Nanobody mutations against a helix-turn-helix transcriptional regulator

The nanobody covers a mostly helical surface of a helix-turn-helix transcriptional regulator from Bacilli, where a patch of phenylalanines, leucines and valines lies alongside polar and charged residues. All structures and binding effects here are computed, and confirming them would take experiments.

Target sequence: KSSTTTFWRNFEIFFRILKLTSTTGNPNYLSNVFKKETGEKFGDFVQNHRLEVAKKWLKETNLSVKEIAERLQYRNPQNFIRFFKKKESITPGEYRKKYL

Starting nanobody: QVQLQESGGGLVQAGGSLRLSCAASGNISIDDVMGWYRQAPGKERELVASIFGYGTTIYADSVKGRFTISRDNAKNTVYLQMNSLKPEDTAVYYCAAFVLDRRPPDISGAQPKAYWGQGTQVTVSS

Structure prediction before any mutation:
């Protein structure tokens, strides 16, 4: 499978839009242009960014799942676990074991 | 609503350093993007640097290697350390925050709203 993911392509589009955001008086410029350029809702992009950060920390650090949830500002670690499992089909703990 | 207060601007000689701070009041979360823009006289406002609450950073090419953006999520404060300043860095620097109008768990339809500070003048003399 391609190493290029939809997330990283959309991240480059987001970066370009950030550069242009200050030149318009439109308060919804960022989200409107992002959806037009990518076909993806901005909120979904943010969730995908959060997921990529969680995966990075699981692979690259010794942070516990609870600590990762706290850094991502989940009030309850179980909410983070449900979010992660919904997106990845496995728990954060299972993900970490897969990439040991 | 979100209010942004910049500080740390001033007059400095070329080669010098300044540190800008921007304190945010209101509901800022780790999913929200904060950053710095600048506007020189007669020019359009341009992105200088942005940072996500998770620590991911973006820099304009013109400042990469000289400026460092950082963020203290506990204080809802973003900083811009500006080193090796040049006269062409002279501008009004604006703090910006791009704040989602919804919070987890349901942010699929969230829209970012931009908030701007009043600006702080940075003047770099030769």
């Amino acid at each position: 499978k391609s190493s290029t993911t939809t997330f990283w392509r959309n991240f480059e589009i987001f970066f370009r839009i950030l550069k242009l955001t200050s030149t318009t008086g439109n308060p919804n410029y960022l989200s409107n242009v992002f959806k037009k350029e990518t076909g993806e809702k901005f909120g979904d992009f943010v969730q995908n960014h959060r997921l990529e950060v969680a995966k990075k920390w699981l692979k690259e650090t010794n942070l516990s799942v609870k600590e990762i949830a706290e850094r991502l500002q989940y009030r309850n670690p179980q909410n983070f676990i449900r979010f992660f499992k919904k997106k990845e089909s496995i728990t954060p703990g299972e993900y970490r074991k897969k990439y040991l | 609503q979100v209010q942004l207060q910049e500080s740390g601007g001033g007059l400095v000689q070329a080669g010098g350093s300044l540190r800008l701070s921007c304190a945010a009041s209101g509901n800022i979360s780790i999913d929200d993007v904060m950053g710095w823009y600048r506007q020189a006289p007669g020019k359009e406002r341009e992105l200088v640097a942005s940072i996500f609450g998770y620590g991911t950073t973006i820099y304009a090419d013109s400042v990469k290697g000289r400026f460092t953006i950082s963020r203290d999520n506990a204080k809802n404060t973003v900083y811009l350390q500006m080193n090796s300043l040049k006269p062409e860095d002279t501008a009004v620097y604006y703090c910006a925050a791009f704040v989602l109008d919804r919070r987890p768990p349901d942010i699929s339809g969230a829209q970012p709203k931009a908030y701007w500070g009043q600006g702080t003048q940075v003047t770099v003399s030769s």

Numbering is sequential along each chain and follows no antibody scheme. Every mutation is in the binder, and each mutant is made from and compared with the incumbent, the best design so far.

Q111E changes a CDR3 glutamine that hydrogen-bonds to target S31. The mutant is predicted to improve binding and becomes the incumbent. Glutamate keeps the bond, while binder V33 gains contact with target F42. The negative charge may suit nearby target K41, although no salt bridge is modelled.

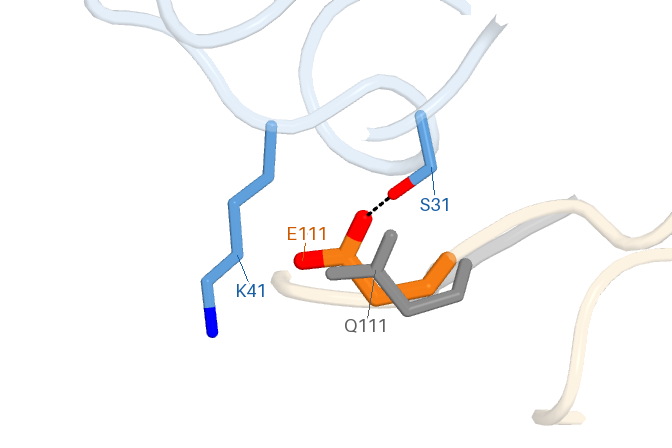
Q111E beside target S31 and K41, with the old side chain gray, the new one orange and target residues blue. These views use one predicted model apiece and draw its polar contacts as dashes; the discussion ignores those that don't recur across predictions.

P112W replaces a CDR3 proline resting against target L30, S31 and F42. It ranks lower than the incumbent. Tryptophan reaches target F14 and L18 but leaves S31, and binder F98 loses target L30. The large ring may make its contacts at its neighbours' expense.

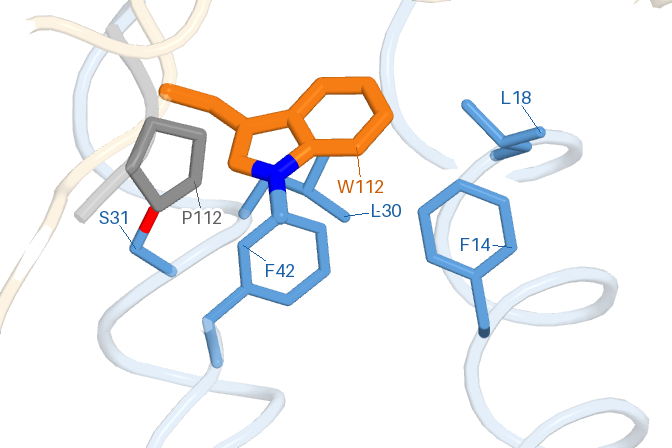
P112W with target F14, L18, L30, S31 and F42.

A110F alters a CDR3 alanine whose backbone hydrogen-bonds to that of target G43. The mutant scores below the incumbent. The bond disappears and phenylalanine only grazes G43, suggesting that its bulk prevents a close approach between the backbones.

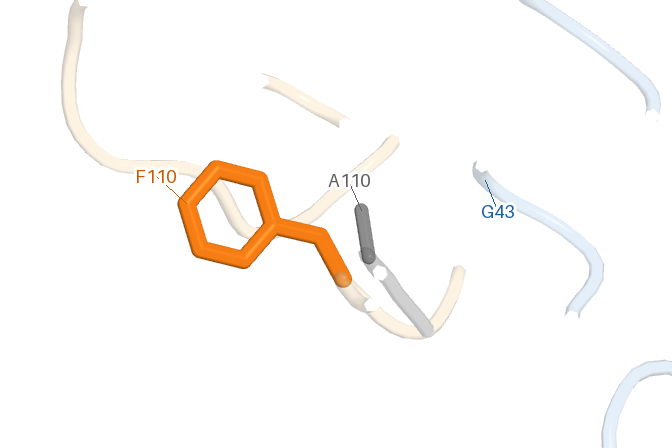
A110F with target G43.

F52Y adds a hydroxyl to a CDR2 ring lying among target F11, F14, F45 and H49. It is predicted to impair binding greatly. Tyrosine retains only F11 and H49, probably because a polar tip fits poorly among the target's phenylalanines.

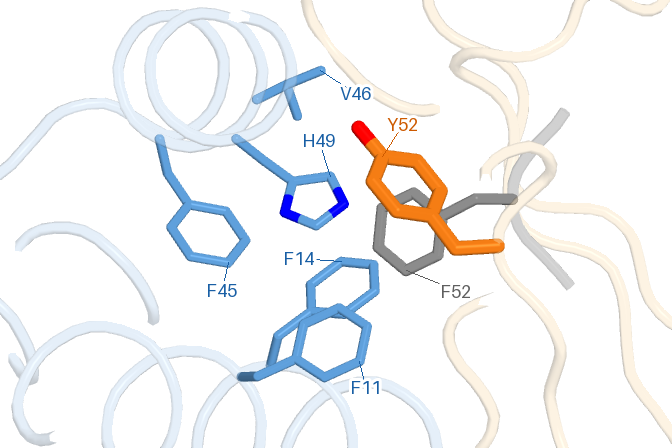
F52Y with target F11, F14, F45, V46 and H49.

Y54W replaces a CDR2 tyrosine that touches target H49, R50, V53 and L72 and hydrogen-bonds to the L72 backbone. This mutant ranks lower. Tryptophan contacts target V53, W57 and L72 without the hydrogen bond, so the tyrosine hydroxyl may be worth more than extra ring surface.

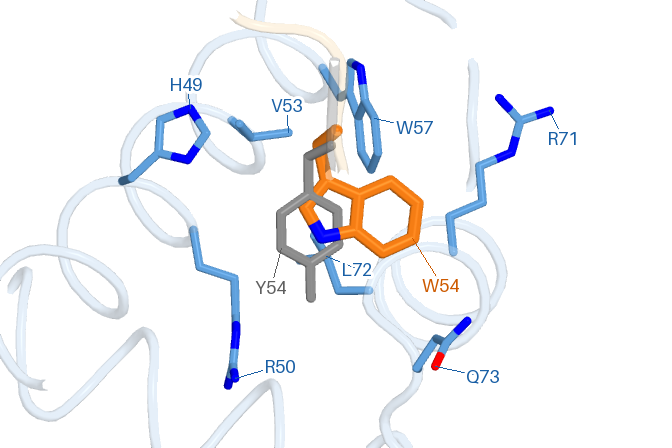
Y54W with target H49, R50, V53, W57, R71, L72 and Q73.

D31E lengthens a CDR1 side chain that touches target V46 and forms a salt bridge with target R50. It scores above the incumbent and is carried forward alongside Q111E. Both interactions persist, while a few contacts elsewhere lapse. The extra methylene may give the salt bridge a more relaxed geometry, but the contacts alone do not explain the gain.

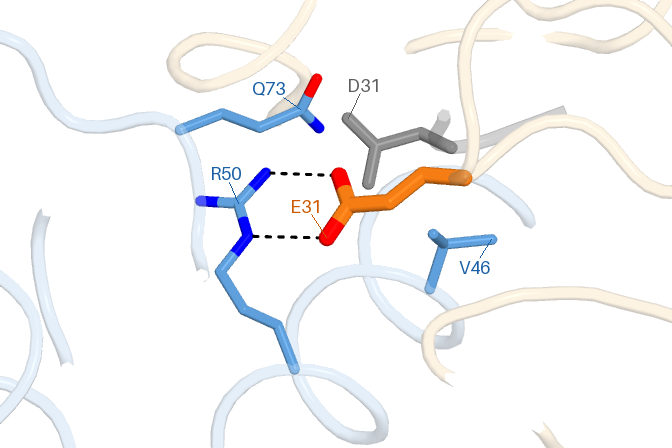
D31E with target V46, R50 and Q73.

V33P changes a CDR1 valine lying against target F14 and F42. The mutant ranks far lower. Proline trades target F42 for F15, and binder framework residues Y37 and R45 lose interactions with target S22. Proline restricts the backbone and lacks an amide hydrogen, which could shift how the whole nanobody sits.

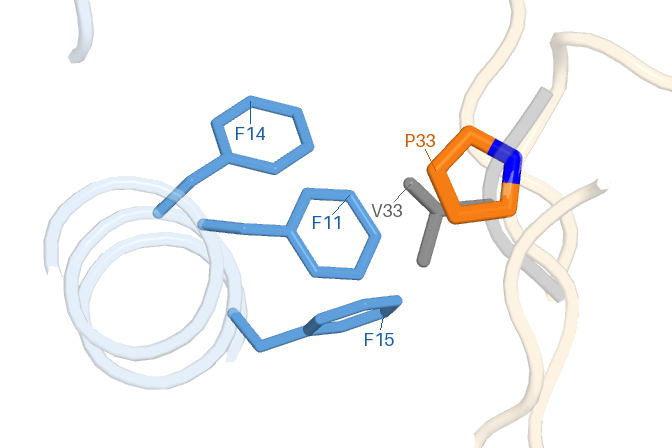
V33P with target F11, F14 and F15, the old binder overlaid on the new pose.

A97T enlarges a residue at the base of CDR3 that has no consistent target contact. Predicted binding is greatly impaired. Threonine makes no lasting contact either, yet binder V33, R45 and L47 each lose an interaction. The effect is presumably indirect, perhaps from a branched side chain crowding the nanobody's interior.

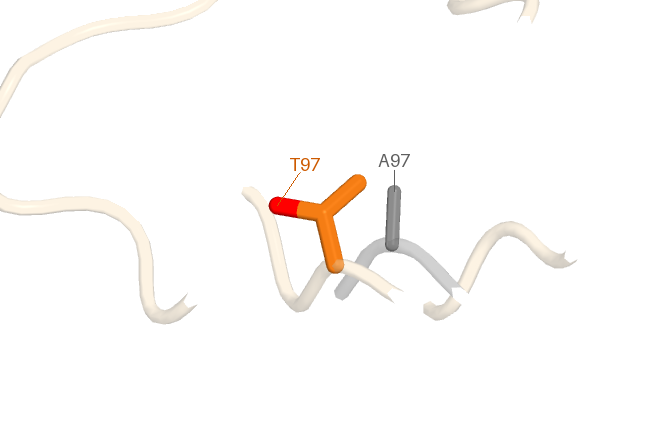
A97T, with no target residue close enough to draw.

F98A removes a CDR3 ring that meets target L18, T21 and L30. It ranks about level with the incumbent, which stays. Alanine touches target F14, binder Y37 moves its hydrogen bond from the backbone of target L18 to that of F15, and binder V33 also reaches F15. This rearrangement may offset the missing ring.

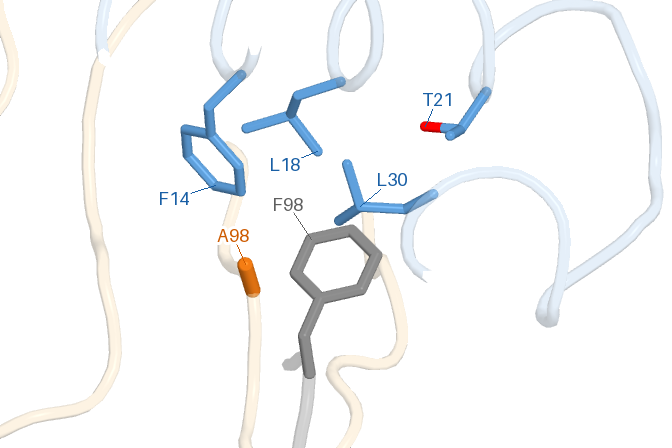
F98A with target F14, L18, T21 and L30.

E31W replaces the glutamate that touches target V46 and pairs with target R50. The mutant scores far below the incumbent. Its placement on the target is too uncertain to assign contacts. Unlike aspartate and glutamate, tryptophan cannot form the salt bridge, a plausible cause along with its bulk.

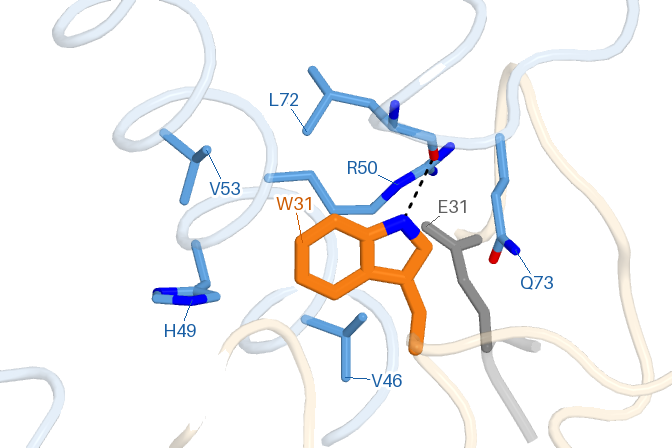
E31W with target V46, H49, R50, V53, L72 and Q73.

T56S removes a methyl group from a CDR2 threonine that contacts target F11 and hydrogen-bonds to target H49. It ranks far lower. Serine still touches F11 but loses the bond despite having a hydroxyl. Threonine's branch probably helps hold that group toward the histidine.

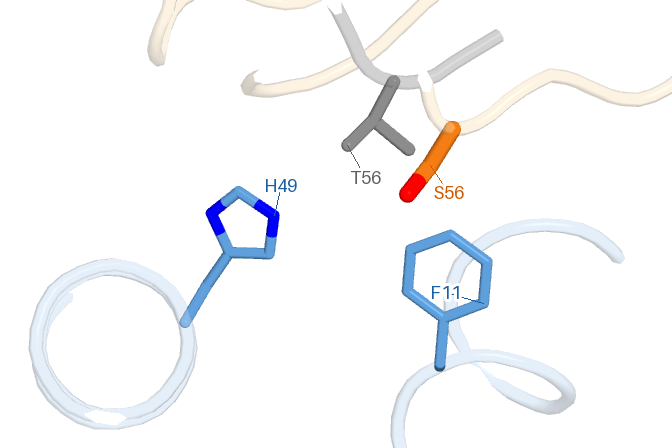
T56S with target F11 and H49.

T56K puts a long, positively charged side chain in place of the same threonine, beside target F11 and H49. It is predicted to impair binding severely, and no reliable bound arrangement emerges. Together with serine, this suggests that the site needs a compact residue with a well-oriented hydroxyl.

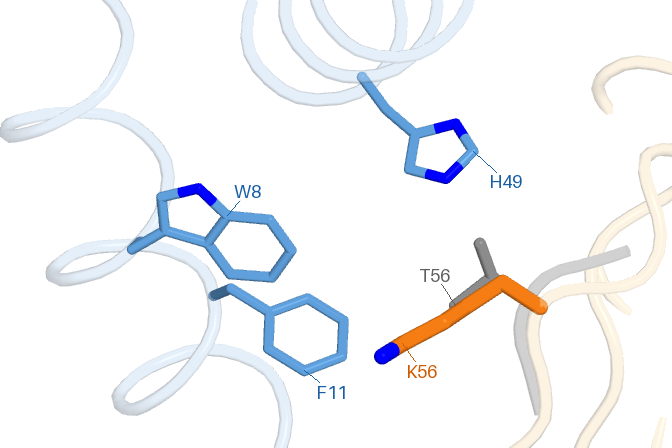
T56K overlaid on the earlier design's pose, with target W8, F11 and H49.

P104E changes a CDR3 proline that only brushes target R50. The mutant scores far below the incumbent. Glutamate finds no stable partner, even in that arginine, and binder V33, L47 and I58 lose hydrophobic contacts. The proline may matter mainly for shaping the loop.

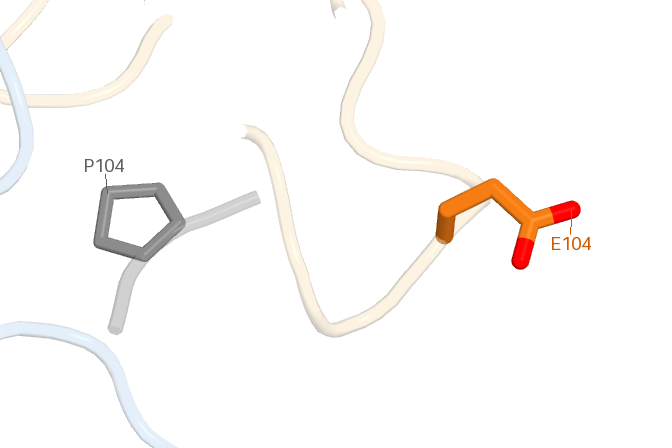
P104E, with the old binder overlaid on the new pose and no target residue close enough to draw.

G109S adds a side chain to a CDR3 glycine whose backbone hydrogen-bonds to target D44. It ranks far lower. Serine bonds to target K41 instead, and binder P105 loses its backbone bond to target R50. Glycine may permit a loop conformation that other residues adopt less easily.

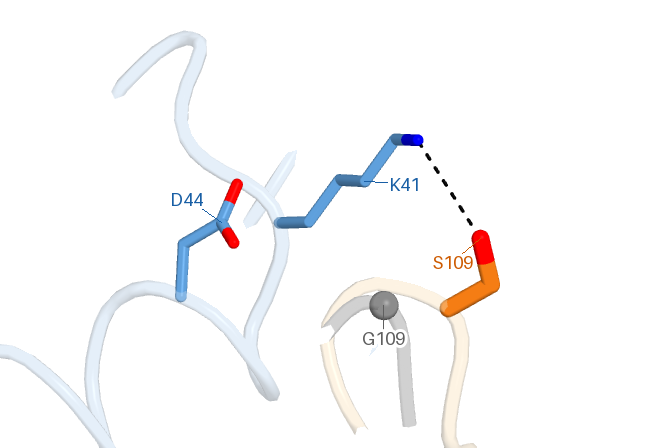
G109S with target K41 and D44.

F52W enlarges the CDR2 ring, which in this incumbent contacts target F11, F14 and H49. The mutation is predicted to impair binding greatly. Tryptophan keeps these partners and adds target F45, but binder Y54 loses its bond to target L72, and binder V33 and L47 lose contacts too. An oversized ring may push the surrounding interface out of place.

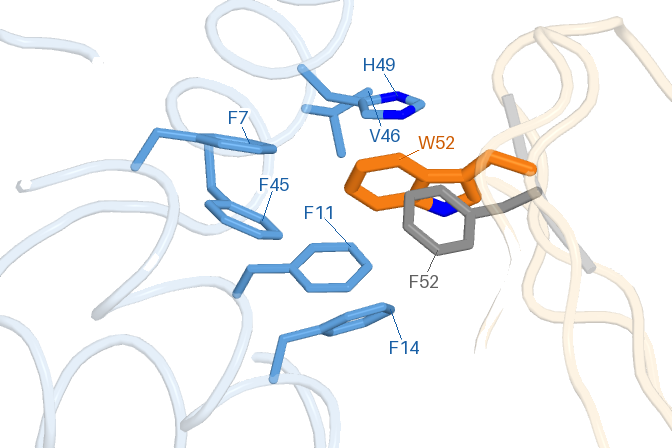
F52W with target F7, F11, F14, F45, V46 and H49.

F52Y, now in the design carrying D31E, changes the same phenylalanine against target F11, F14 and H49. It scores far below the incumbent, and the nanobody cannot be placed with confidence. The site appears to accommodate neither an added hydroxyl nor a larger ring.

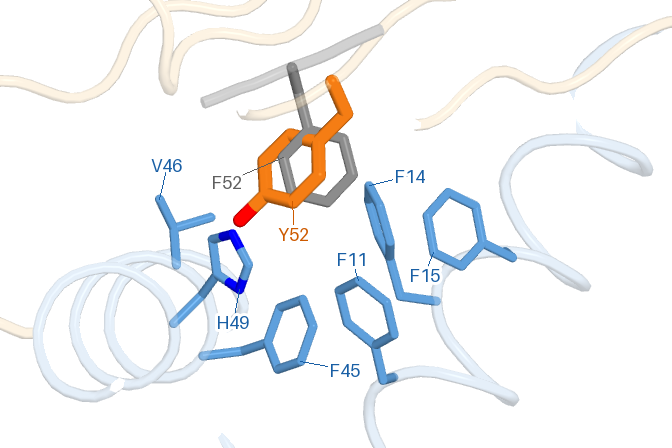
F52Y with target F11, F14, F15, F45, V46 and H49.

G109D puts an acid in place of the glycine bonded through its backbone to target D44. The mutant ranks lower. Aspartate forms a salt bridge with target K41, but the D44 bond is gone. As with serine, a new partner seems insufficient to repay the loss of glycine's backbone geometry.

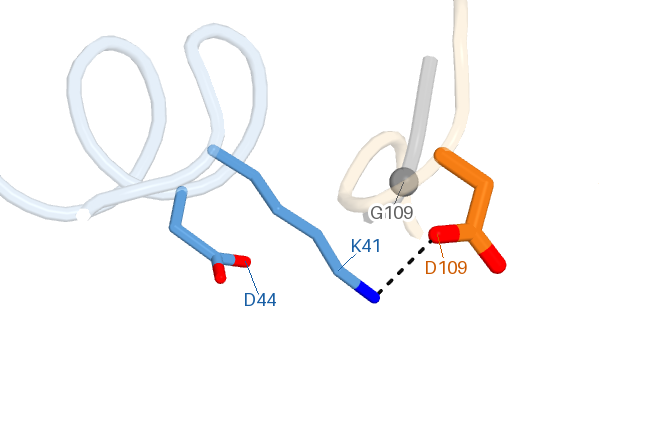
G109D with target K41 and D44.

The best design overall is D31E/Q111E. It ranks far higher than the starting nanobody, and its interface is predicted with moderate confidence.

Final nanobody: QVQLQESGGGLVQAGGSLRLSCAASGNISIEDVMGWYRQAPGKERELVASIFGYGTTIYADSVKGRFTISRDNAKNTVYLQMNSLKPEDTAVYYCAAFVLDRRPPDISGAEPKAYWGQGTQVTVSS

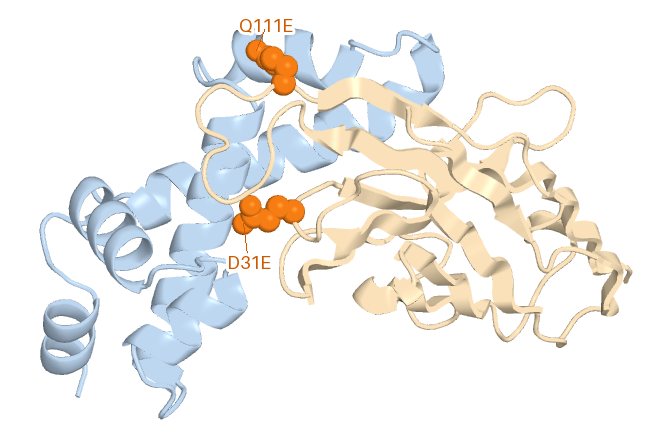
The final complex, with the target pale blue, the binder pale orange and side chains that differ from the start as orange spheres.

Against this target, the predictions favor a closely fitted hydrophobic centre with acidic residues at particular polar sites. Glutamate is preferred at binder position 31, facing target R50, and at 111, facing target S31. In CDR2 they favor F52 against target F11 and F14, Y54 bonded to the backbone of target L72, and T56 bonded to target H49. Binder V33 covers more of the hydrophobic patch, as do L47 and I58, which are untested. In CDR3, small G109 and A110 allow backbone bonds to target D44 and G43, and binder A97, P104 and P112 are best retained, whereas position 98 tolerates alanine.

The predictions argue against bulkier aromatics at binder positions 31, 52, 54, 110 and 112, proline at 33, serine or lysine at 56, and side chains that gain a contact of their own while disturbing the hydrogen bonds and packing around them.